# Minibinder design against a Bacteroidota HTH AsnC-type protein

Target, an HTH AsnC-type domain-containing protein from Bacteroidota: MDTLDKTDLQILRTLQENARLTTKELAARVSLSSTPVFERLKRLESGGYIKKYIAVLDAEKLNQGFVVFCSVKLRRLNRDIAAEFTRMIQGIPEVTECYNISGSYDYLLKIHAPNMKYYQEFILNVLGTIDSLGSLESTFVMDEVKHEYGIHI

Starting minibinder, 89 residues: GVYVLRLELRLPDTYRLREIMMRNAAKIYEFVASIPGAPAGMTFAMHRHPEDGTATYIITLRADISEEDWRRVLRMVRDLRREVRRALQ

A model of the two together, with the target as the first chain:
Amino acid sequence: MDTLDKTDLQILRTLQENARLTTKELAARVSLSSTPVFERLKRLESGGYIKKYIAVLDAEKLNQGFVVFCSVKLRRLNRDIAAEFTRMIQGIPEVTECYNISGSYDYLLKIHAPNMKYYQEFILNVLGTIDSLGSLESTFVMDEVKHEYGIHI
Amino acid sequence: GVYVLRLELRLPDTYRLREIMMRNAAKIYEFVASIPGAPAGMTFAMHRHPEDGTATYIITLRADISEEDWRRVLRMVRDLRREVRRALQ
Repeated sequence: MDTLDKTDLQILRTLQENARLTTKELAARVSLSSTPVFERLKRLESGGYIKKYIAVLDAEKLNQGFVVFCSVKLRRLNRDIAAEFTRMIQGIPEVTECYNISGSYDYLLKIHAPNMKYYQEFILNVLGTIDSLGSLESTFVMDEVKHEYGIHI
Repeated sequence: GVYVLRLELRLPDTYRLREIMMRNAAKIYEFVASIPGAPAGMTFAMHRHPEDGTATYIITLRADISEEDWRRVLRMVRDLRREVRRALQ
């Protein structure tokens, strides 16, 4: 916000809704010609306000609609154990998000799987083999009530 | 009506018992998830106790379902307990 003006924010909001707009289309939406919009867009990208462009996929249609939040507590909290856990998590593609959190658990994972059977085997044979794991709690998503892909700006 | 389950078992920390607990938690989840429009929440937790080689398993469920469906959940819990007892023999 410190270096962004109202037009920059409008560009960012518009791209959060549709990043496939051409520069001409985006320019029309923010009431500018293409050149100043292109220049702003390059600055927003180079300045890191736009980290990358990705497609948002429909997990259910791609047989990845089973979602579980898994809370993990390490058996001991020290540098070597935490480093081992986080290194192993980086290599597990079913885990799409991993956060170090405050509270009763150390990490919160978001896991996508095809179904409960897959998740059962994943816990037993992948996640459950991690020596640093002391406690695990699976919280099953029963219904996705709201899932916003952008941030409010 | 709203029914609440909290099943807590402290068992040897073995692959066999972990598999039994996980598989039966999955059965309960799949049954409850199959009930159309039923508000429900479920968790499965495991806490290891390396000092004595055991783990505590906790299954929680809160569901607004029929009494008939609740009785089926209770039968699943009874079957789970029986399977655990047999594995401990």

The starting binder meets the target with two elements. Its helix 1 lies against a target helix carrying M116, Y119, Q120, I123 and L124. Its strand 2, from M42 to R48, pairs through backbone hydrogen bonds with the target segment from G134 to F140.

All structures here are computed, and each outcome reflects how a model rates the interface, with nothing measured. Each variant is made from the current lead, the best design so far, and compared with it. Mutations are always in the binder.

## 1. R18L

With R18L, predicted binding gets better. Position 18 in helix 1 rests against target L124 as either residue, but leucine offers a compact, uncharged partner that probably suits this hydrophobic spot better. Elsewhere, binder F44 gains contact with target L136, while binder E30 draws away from target M116. R18L is carried forward.

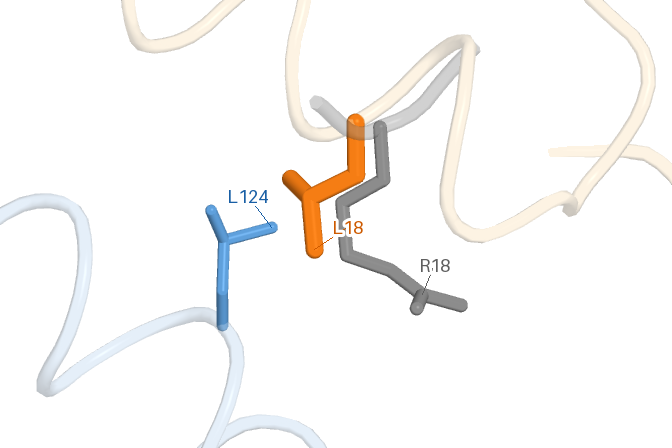
R18L beside target L124, with the old side chain in gray, the new one in orange and target residues in blue. Dashes in these pictures mark polar contacts in a single prediction; the discussion ignores those that don't recur across predictions.

## 2. A26V/P50I

A26V/P50I weakens predicted binding relative to the current lead. V26 in helix 1 touches target M116 and Q120, as alanine does. In the loop, P50 only grazes target R75, whereas I50 forms a backbone hydrogen bond with target G134.

The binder also shifts on the target. The backbone bond to target S138 passes from binder F44 to M46, and F44 leaves target L136. Binder M22 trades target Y119 for L124, and binder M42 reaches target M142. Either the bulkier valine or the loss of proline could favor this altered strand pairing. The lead is unchanged.

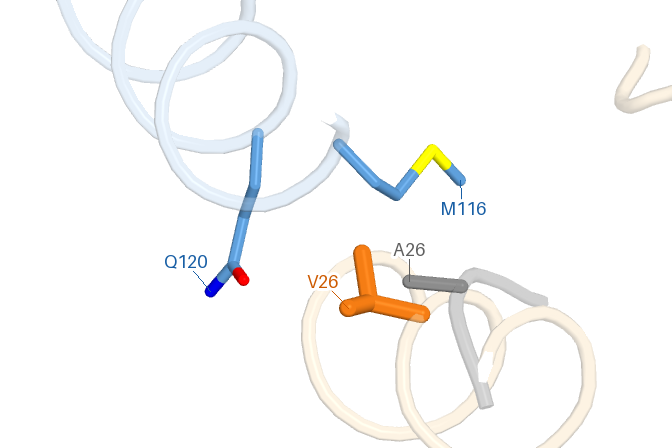
A26V with target M116 and Q120.

## 3. E19A/E30K/R48E

In the E19A/E30K/R48E variant, predicted recognition of the target is far poorer. In helix 1, A19 gives up most of the contact E19 makes with target L124, and position 30 only brushes target M116 with either charge.

On strand 2, R48E looks attractive, since it replaces a like-charge pairing with target R75 by a salt bridge. However, glutamate cannot donate arginine's hydrogen bonds to the backbone of target G128 and L133. Those bonds may be worth more than the salt bridge, though the other mutations could share the blame. None is kept.

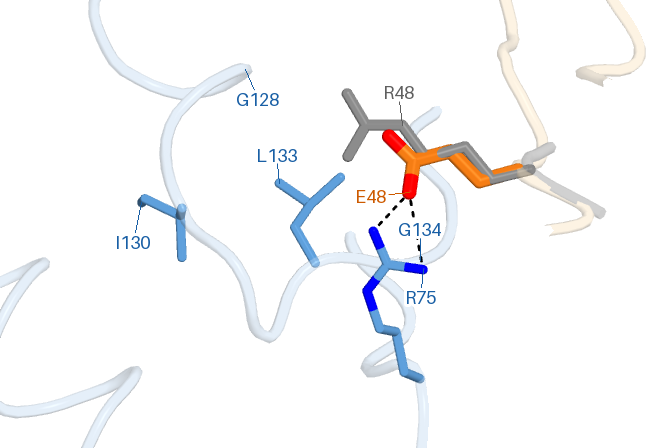
R48E with target R75, G128, I130, L133 and G134.

## 4. L17F/A26S

For L17F/A26S, the prediction is better binding. Both positions lie in helix 1, and residue 17 has no consistent target contact before or after. S26 keeps alanine's contact with target M116 and adds a hydrogen bond to target Q120, so a small hydroxyl side chain seems to suit this partly polar spot. Binder R48 also gains a bond to the backbone of target I130.

Serine offers the more visible explanation, but F17 could act through the binder's own fold. Both mutations join the lead.

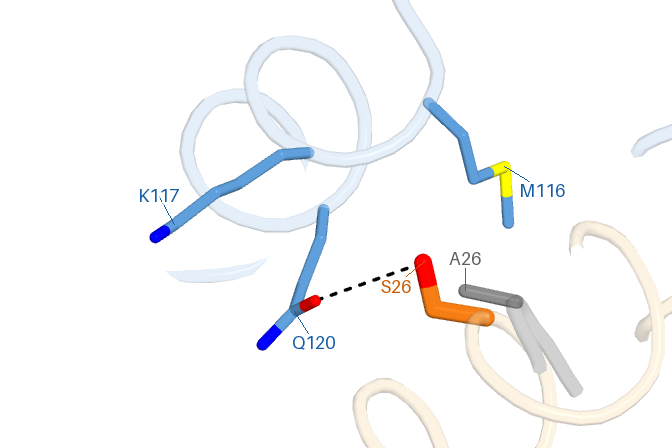
A26S with target M116, K117 and Q120.

## 5. S26A/M46K/R48L

For this binder, S26A/M46K/R48L is expected to hinder binding. A26 loses the hydrogen bond to target Q120. On strand 2, K46 retains the backbone bond to target L136 but loses methionine's side-chain contact with it. L48 stays paired with target G134 and rests against it, yet cannot bond to the backbone of target G128, I130 and L133.

Each mutation removes an interaction, so the cost cannot be assigned to one. The lead stands.

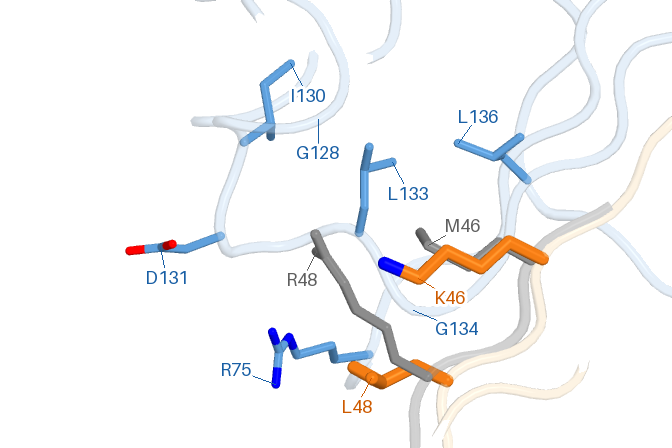
R48L and M46K with target R75, G128, I130, L133, G134 and L136.

## 6. Y29K

When it comes to Y29K, modelled binding gets worse. Y29 in helix 1 spans a hydrophobic patch formed by target F66, M116, F140 and M142. Lysine reaches the two phenylalanines but neither methionine, and a new contact between binder T43 and target E137 does not make up for it. The patch appears to prefer a broad ring to a narrow, charged chain. Tyrosine stays.

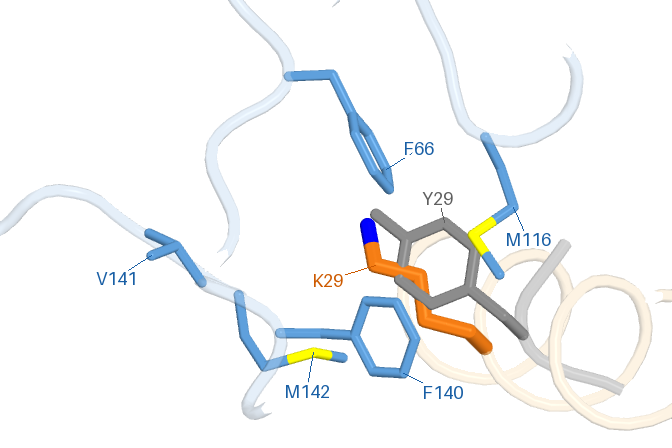
Y29K with target F66, M116, F140, V141 and M142.

## 7. F17V/L18R/S26A

F17V/L18R/S26A leaves predicted binding much weaker than in the current lead. V17, like F17, has no lasting target contact. R18 still touches target L124, and A26 keeps target M116 but drops the bond to Q120. Binder F44 loses target L136 and binder R48 loses target I130, while binder T43 picks up target E137.

Two of these mutations restore starting residues, and contacts gained in variants 1 and 4 disappear with them. This fits the earlier results without separating positions 17 and 26. The variant is dropped.

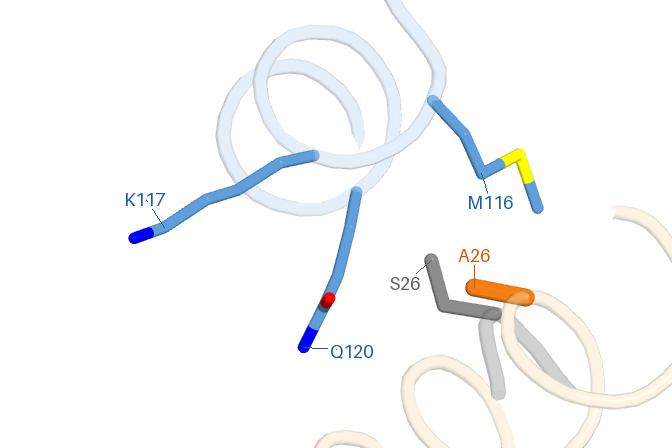
S26A with target M116, K117 and Q120.

## 8. M22E/Y29L/G41L

In the M22E/Y29L/G41L variant, computed recognition falls sharply. M22 in helix 1 nestles against target Y119, Q120 and I123, whereas E22 holds only I123 and brings a charge to a largely nonpolar surface. L29 reaches the same target residues as tyrosine. On strand 2, G41 skims target M142, while L41 makes no steady contact. Binder E30 regains target M116.

M22E shows the clearest loss, although a smaller side chain at 29 or a bulky one at 41 may also matter. The lead is retained.

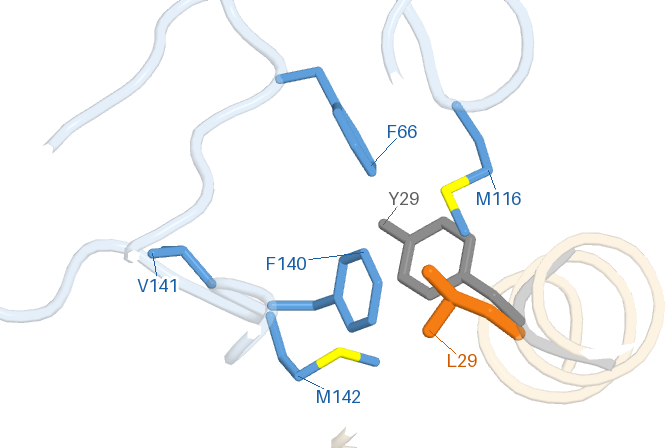
Y29L with target F66, M116, F140, V141 and M142.

## 9. Y15M/M76L/V84A

The prediction for Y15M/M76L/V84A is improved binding. M15 in helix 1 keeps tyrosine's contact with target L124 but gives up its hydrogen bond to target N125, so that bond appears dispensable. Positions 76 and 84 in helix 2 have no consistent target contact in either form.

The contacts do not explain the gain, which could come from methionine's flexible fit or from changes within the binder. All three mutations are carried forward.

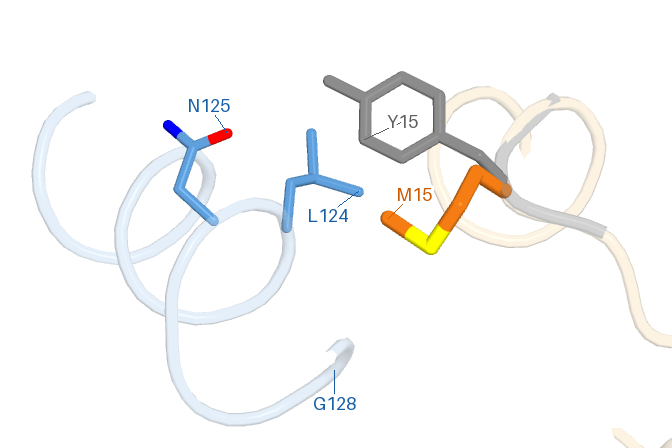
Y15M with target L124, N125 and G128.

## 10. R23P/R48L

R23P/R48L is predicted to hinder binding severely. P23 sits closer against target Q120 than arginine does, but proline lacks a backbone NH and may distort helix 1. L48 again loses the bonds to the backbone of target G128, I130 and L133.

The loosening spreads, with binder L18 leaving target I123 and binder F44 and M46 both leaving target L136. Either mutation could contribute, and neither is adopted.

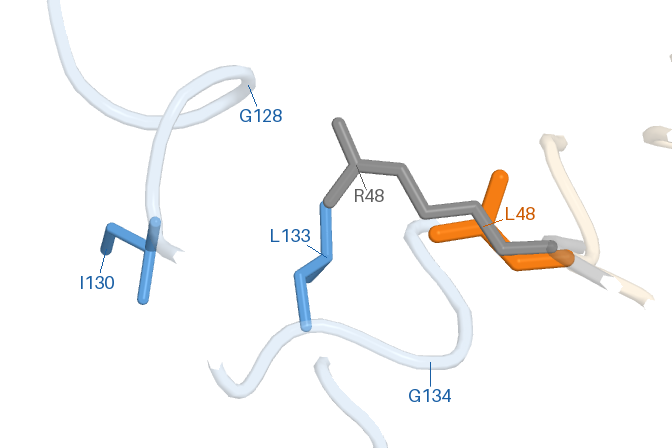
R48L with target G128, I130, L133 and G134.

## 11. E30D

With E30D, predicted binding stays about where it is. Both acids make only glancing contact with target M116 from helix 1, so shortening the side chain probably has little to disturb. The lead keeps E30.

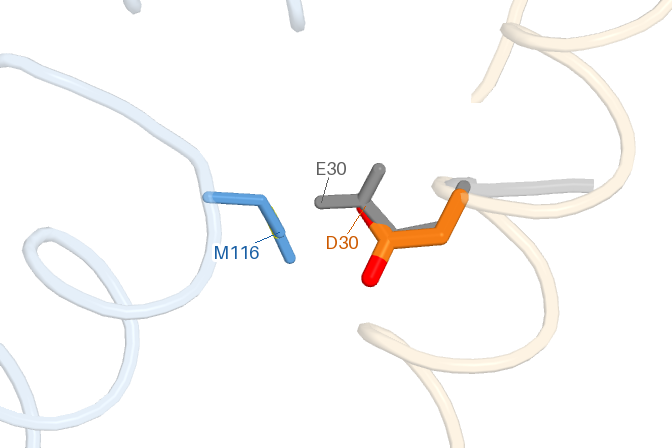
E30D beside target M116.

## 12. A33E

A33E leaves modelled binding essentially unchanged relative to the current lead. A33 in helix 1 just reaches target M142, and glutamate has no steady target contact. This position seems peripheral enough to accept a charge. A33 remains.

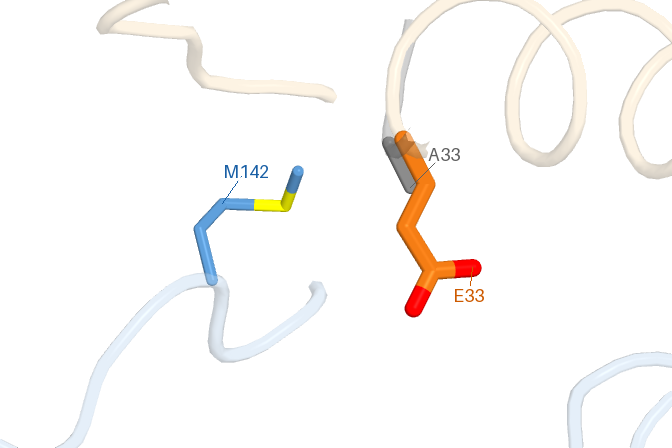
A33E beside target M142.

## 13. L18K

In the L18K variant, predicted recognition is poorer. In the current lead, L18 touches both target I123 and L124. Lysine keeps only L124 and adds a hydrogen bond to the backbone of target G128, while binder R48 loses its own bond to G128. Binder F44 and M46 also lose contact with target L136.

Lysine may be competing with R48 while covering the hydrophobic surface less well. As in variant 1, leucine is favored over a long, positive side chain, and it stays.

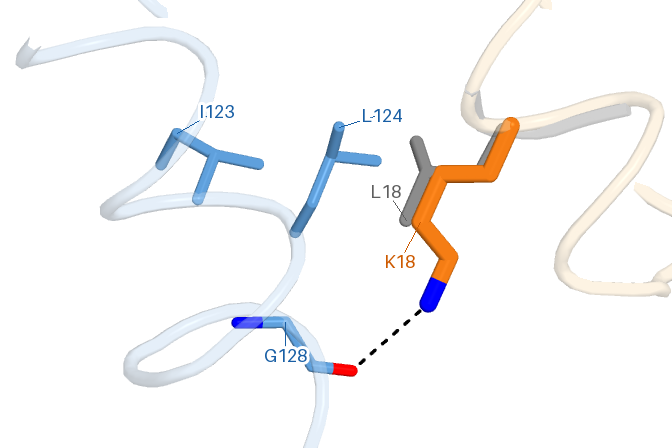
L18K with target I123, L124 and G128.

## 14. E19L/F44M

For E19L/F44M, the computed outcome is worse binding. L19 touches target L124 just as glutamate does. On strand 2, M44 preserves the backbone bond to target S138 but loses phenylalanine's contacts with target L136 and F140. Binder M46 also comes away from L136.

The missing ring is the likelier cause, suggesting that strand pairing needs side-chain packing beside it, though F44M is not tested alone. The lead is unchanged.

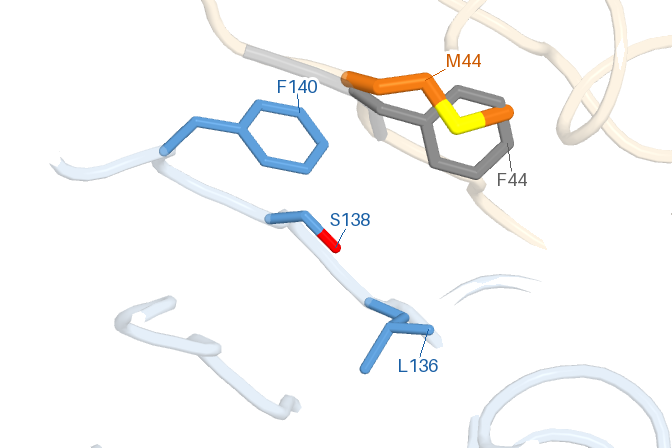
F44M with target L136, S138 and F140.

## 15. Y29E/G41M/R48Q

Y29E/G41M/R48Q is predicted to hinder binding greatly. The model cannot place this variant on the target with confidence, so its contacts are unknown.

In the lead, Y29 covers the hydrophobic patch around target F140, G41 lies near target M142, and R48 bonds to the backbone of target G128, I130 and L133. An acid on that patch and a shorter, neutral donor at 48 could weaken both ends of the interface, and the bulk at 41 may add to this. The variant is set aside.

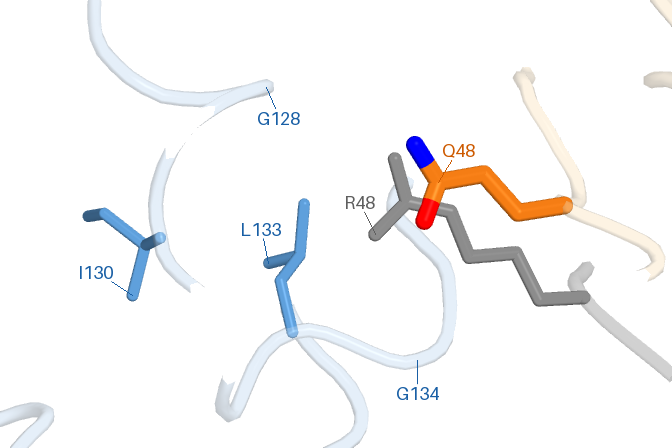
R48Q with target G128, I130, L133 and G134.

## 16. M15R/M22Q/A45I

With M15R/M22Q/A45I, expected binding gets much worse. R15 exchanges nonpolar contact with target L124 for hydrogen bonds to its backbone and to target N125. Q22 keeps target Q120 but loses Y119 and I123. On strand 2, I45 touches target E137, as alanine does.

One end of that strand also detaches: binder M42 loses both its backbone bond and its packing with target F140, and binder T43 leaves target T139. The new polar bonds do not appear to offset these losses, though no single mutation is isolated. The lead stands.

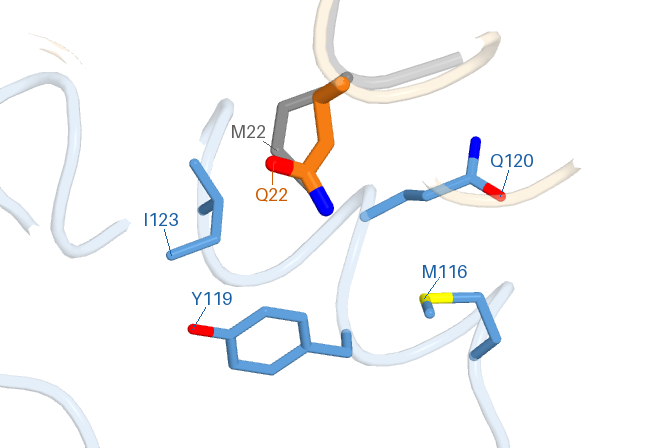
M22Q with target M116, Y119, Q120 and I123.

## 17. M42Q

M42Q weakens predicted binding relative to the current lead. Glutamine still lies against target F140, but the backbone hydrogen bond to that residue is gone. Methionine's nonpolar side chain probably helps hold this end of strand 2 in position for pairing. M42 is kept.

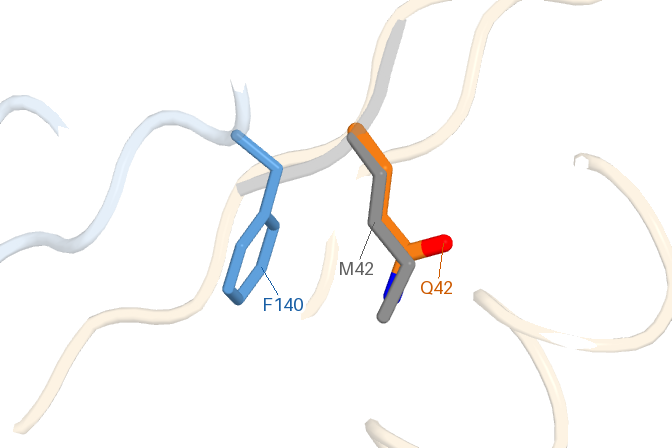
M42Q beside target F140.

## The best design

Sequence of the best design, from variant 9: GVYVLRLELRLPDTMRFLEIMMRNASKIYEFVASIPGAPAGMTFAMHRHPEDGTATYIITLRADISEEDWRRVLRLVRDLRREARRALQ

It carries Y15M/L17F/R18L/A26S/M76L/V84A. Its predicted binding is far better than that of the starting design, and its interface is modelled with confidence.

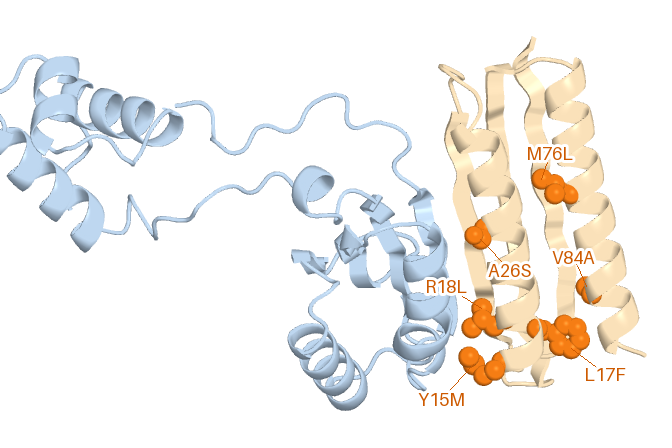
The whole final complex, with the target in pale blue, the binder in pale orange and the side chains that differ from the start as orange spheres.

## What this target wants from a binder

The predictions favor a binder strand that pairs with target F140, S138, L136 and G134 through positions 42, 44, 46 and 48. Its preferred side chains are nonpolar at M42 and M46, aromatic at F44, and arginine at 48, which bonds to the backbone of target G128, I130 and L133. Only M42 is tested alone, but every variant replacing R48 is predicted to bind worse.

On helix 1, the predictions favor leucine at 18 against target I123 and L124, and tyrosine at 29 over target F66, M116, F140 and M142. Single mutations support both. Combined mutations point to methionine at 15 and 22 and a small serine at 26, although serine's bond to target Q120 is not seen in the final model. Positions 30 and 33 tolerate the acids tried.

The predictions disfavor charges at 18 and 29 and glutamine at 42. Less directly, they argue against polar residues at 22, proline within helix 1 and changes that shift the strand pairing. A new hydrogen bond or salt bridge tends not to pay when it costs hydrophobic packing or the backbone bonds made by R48.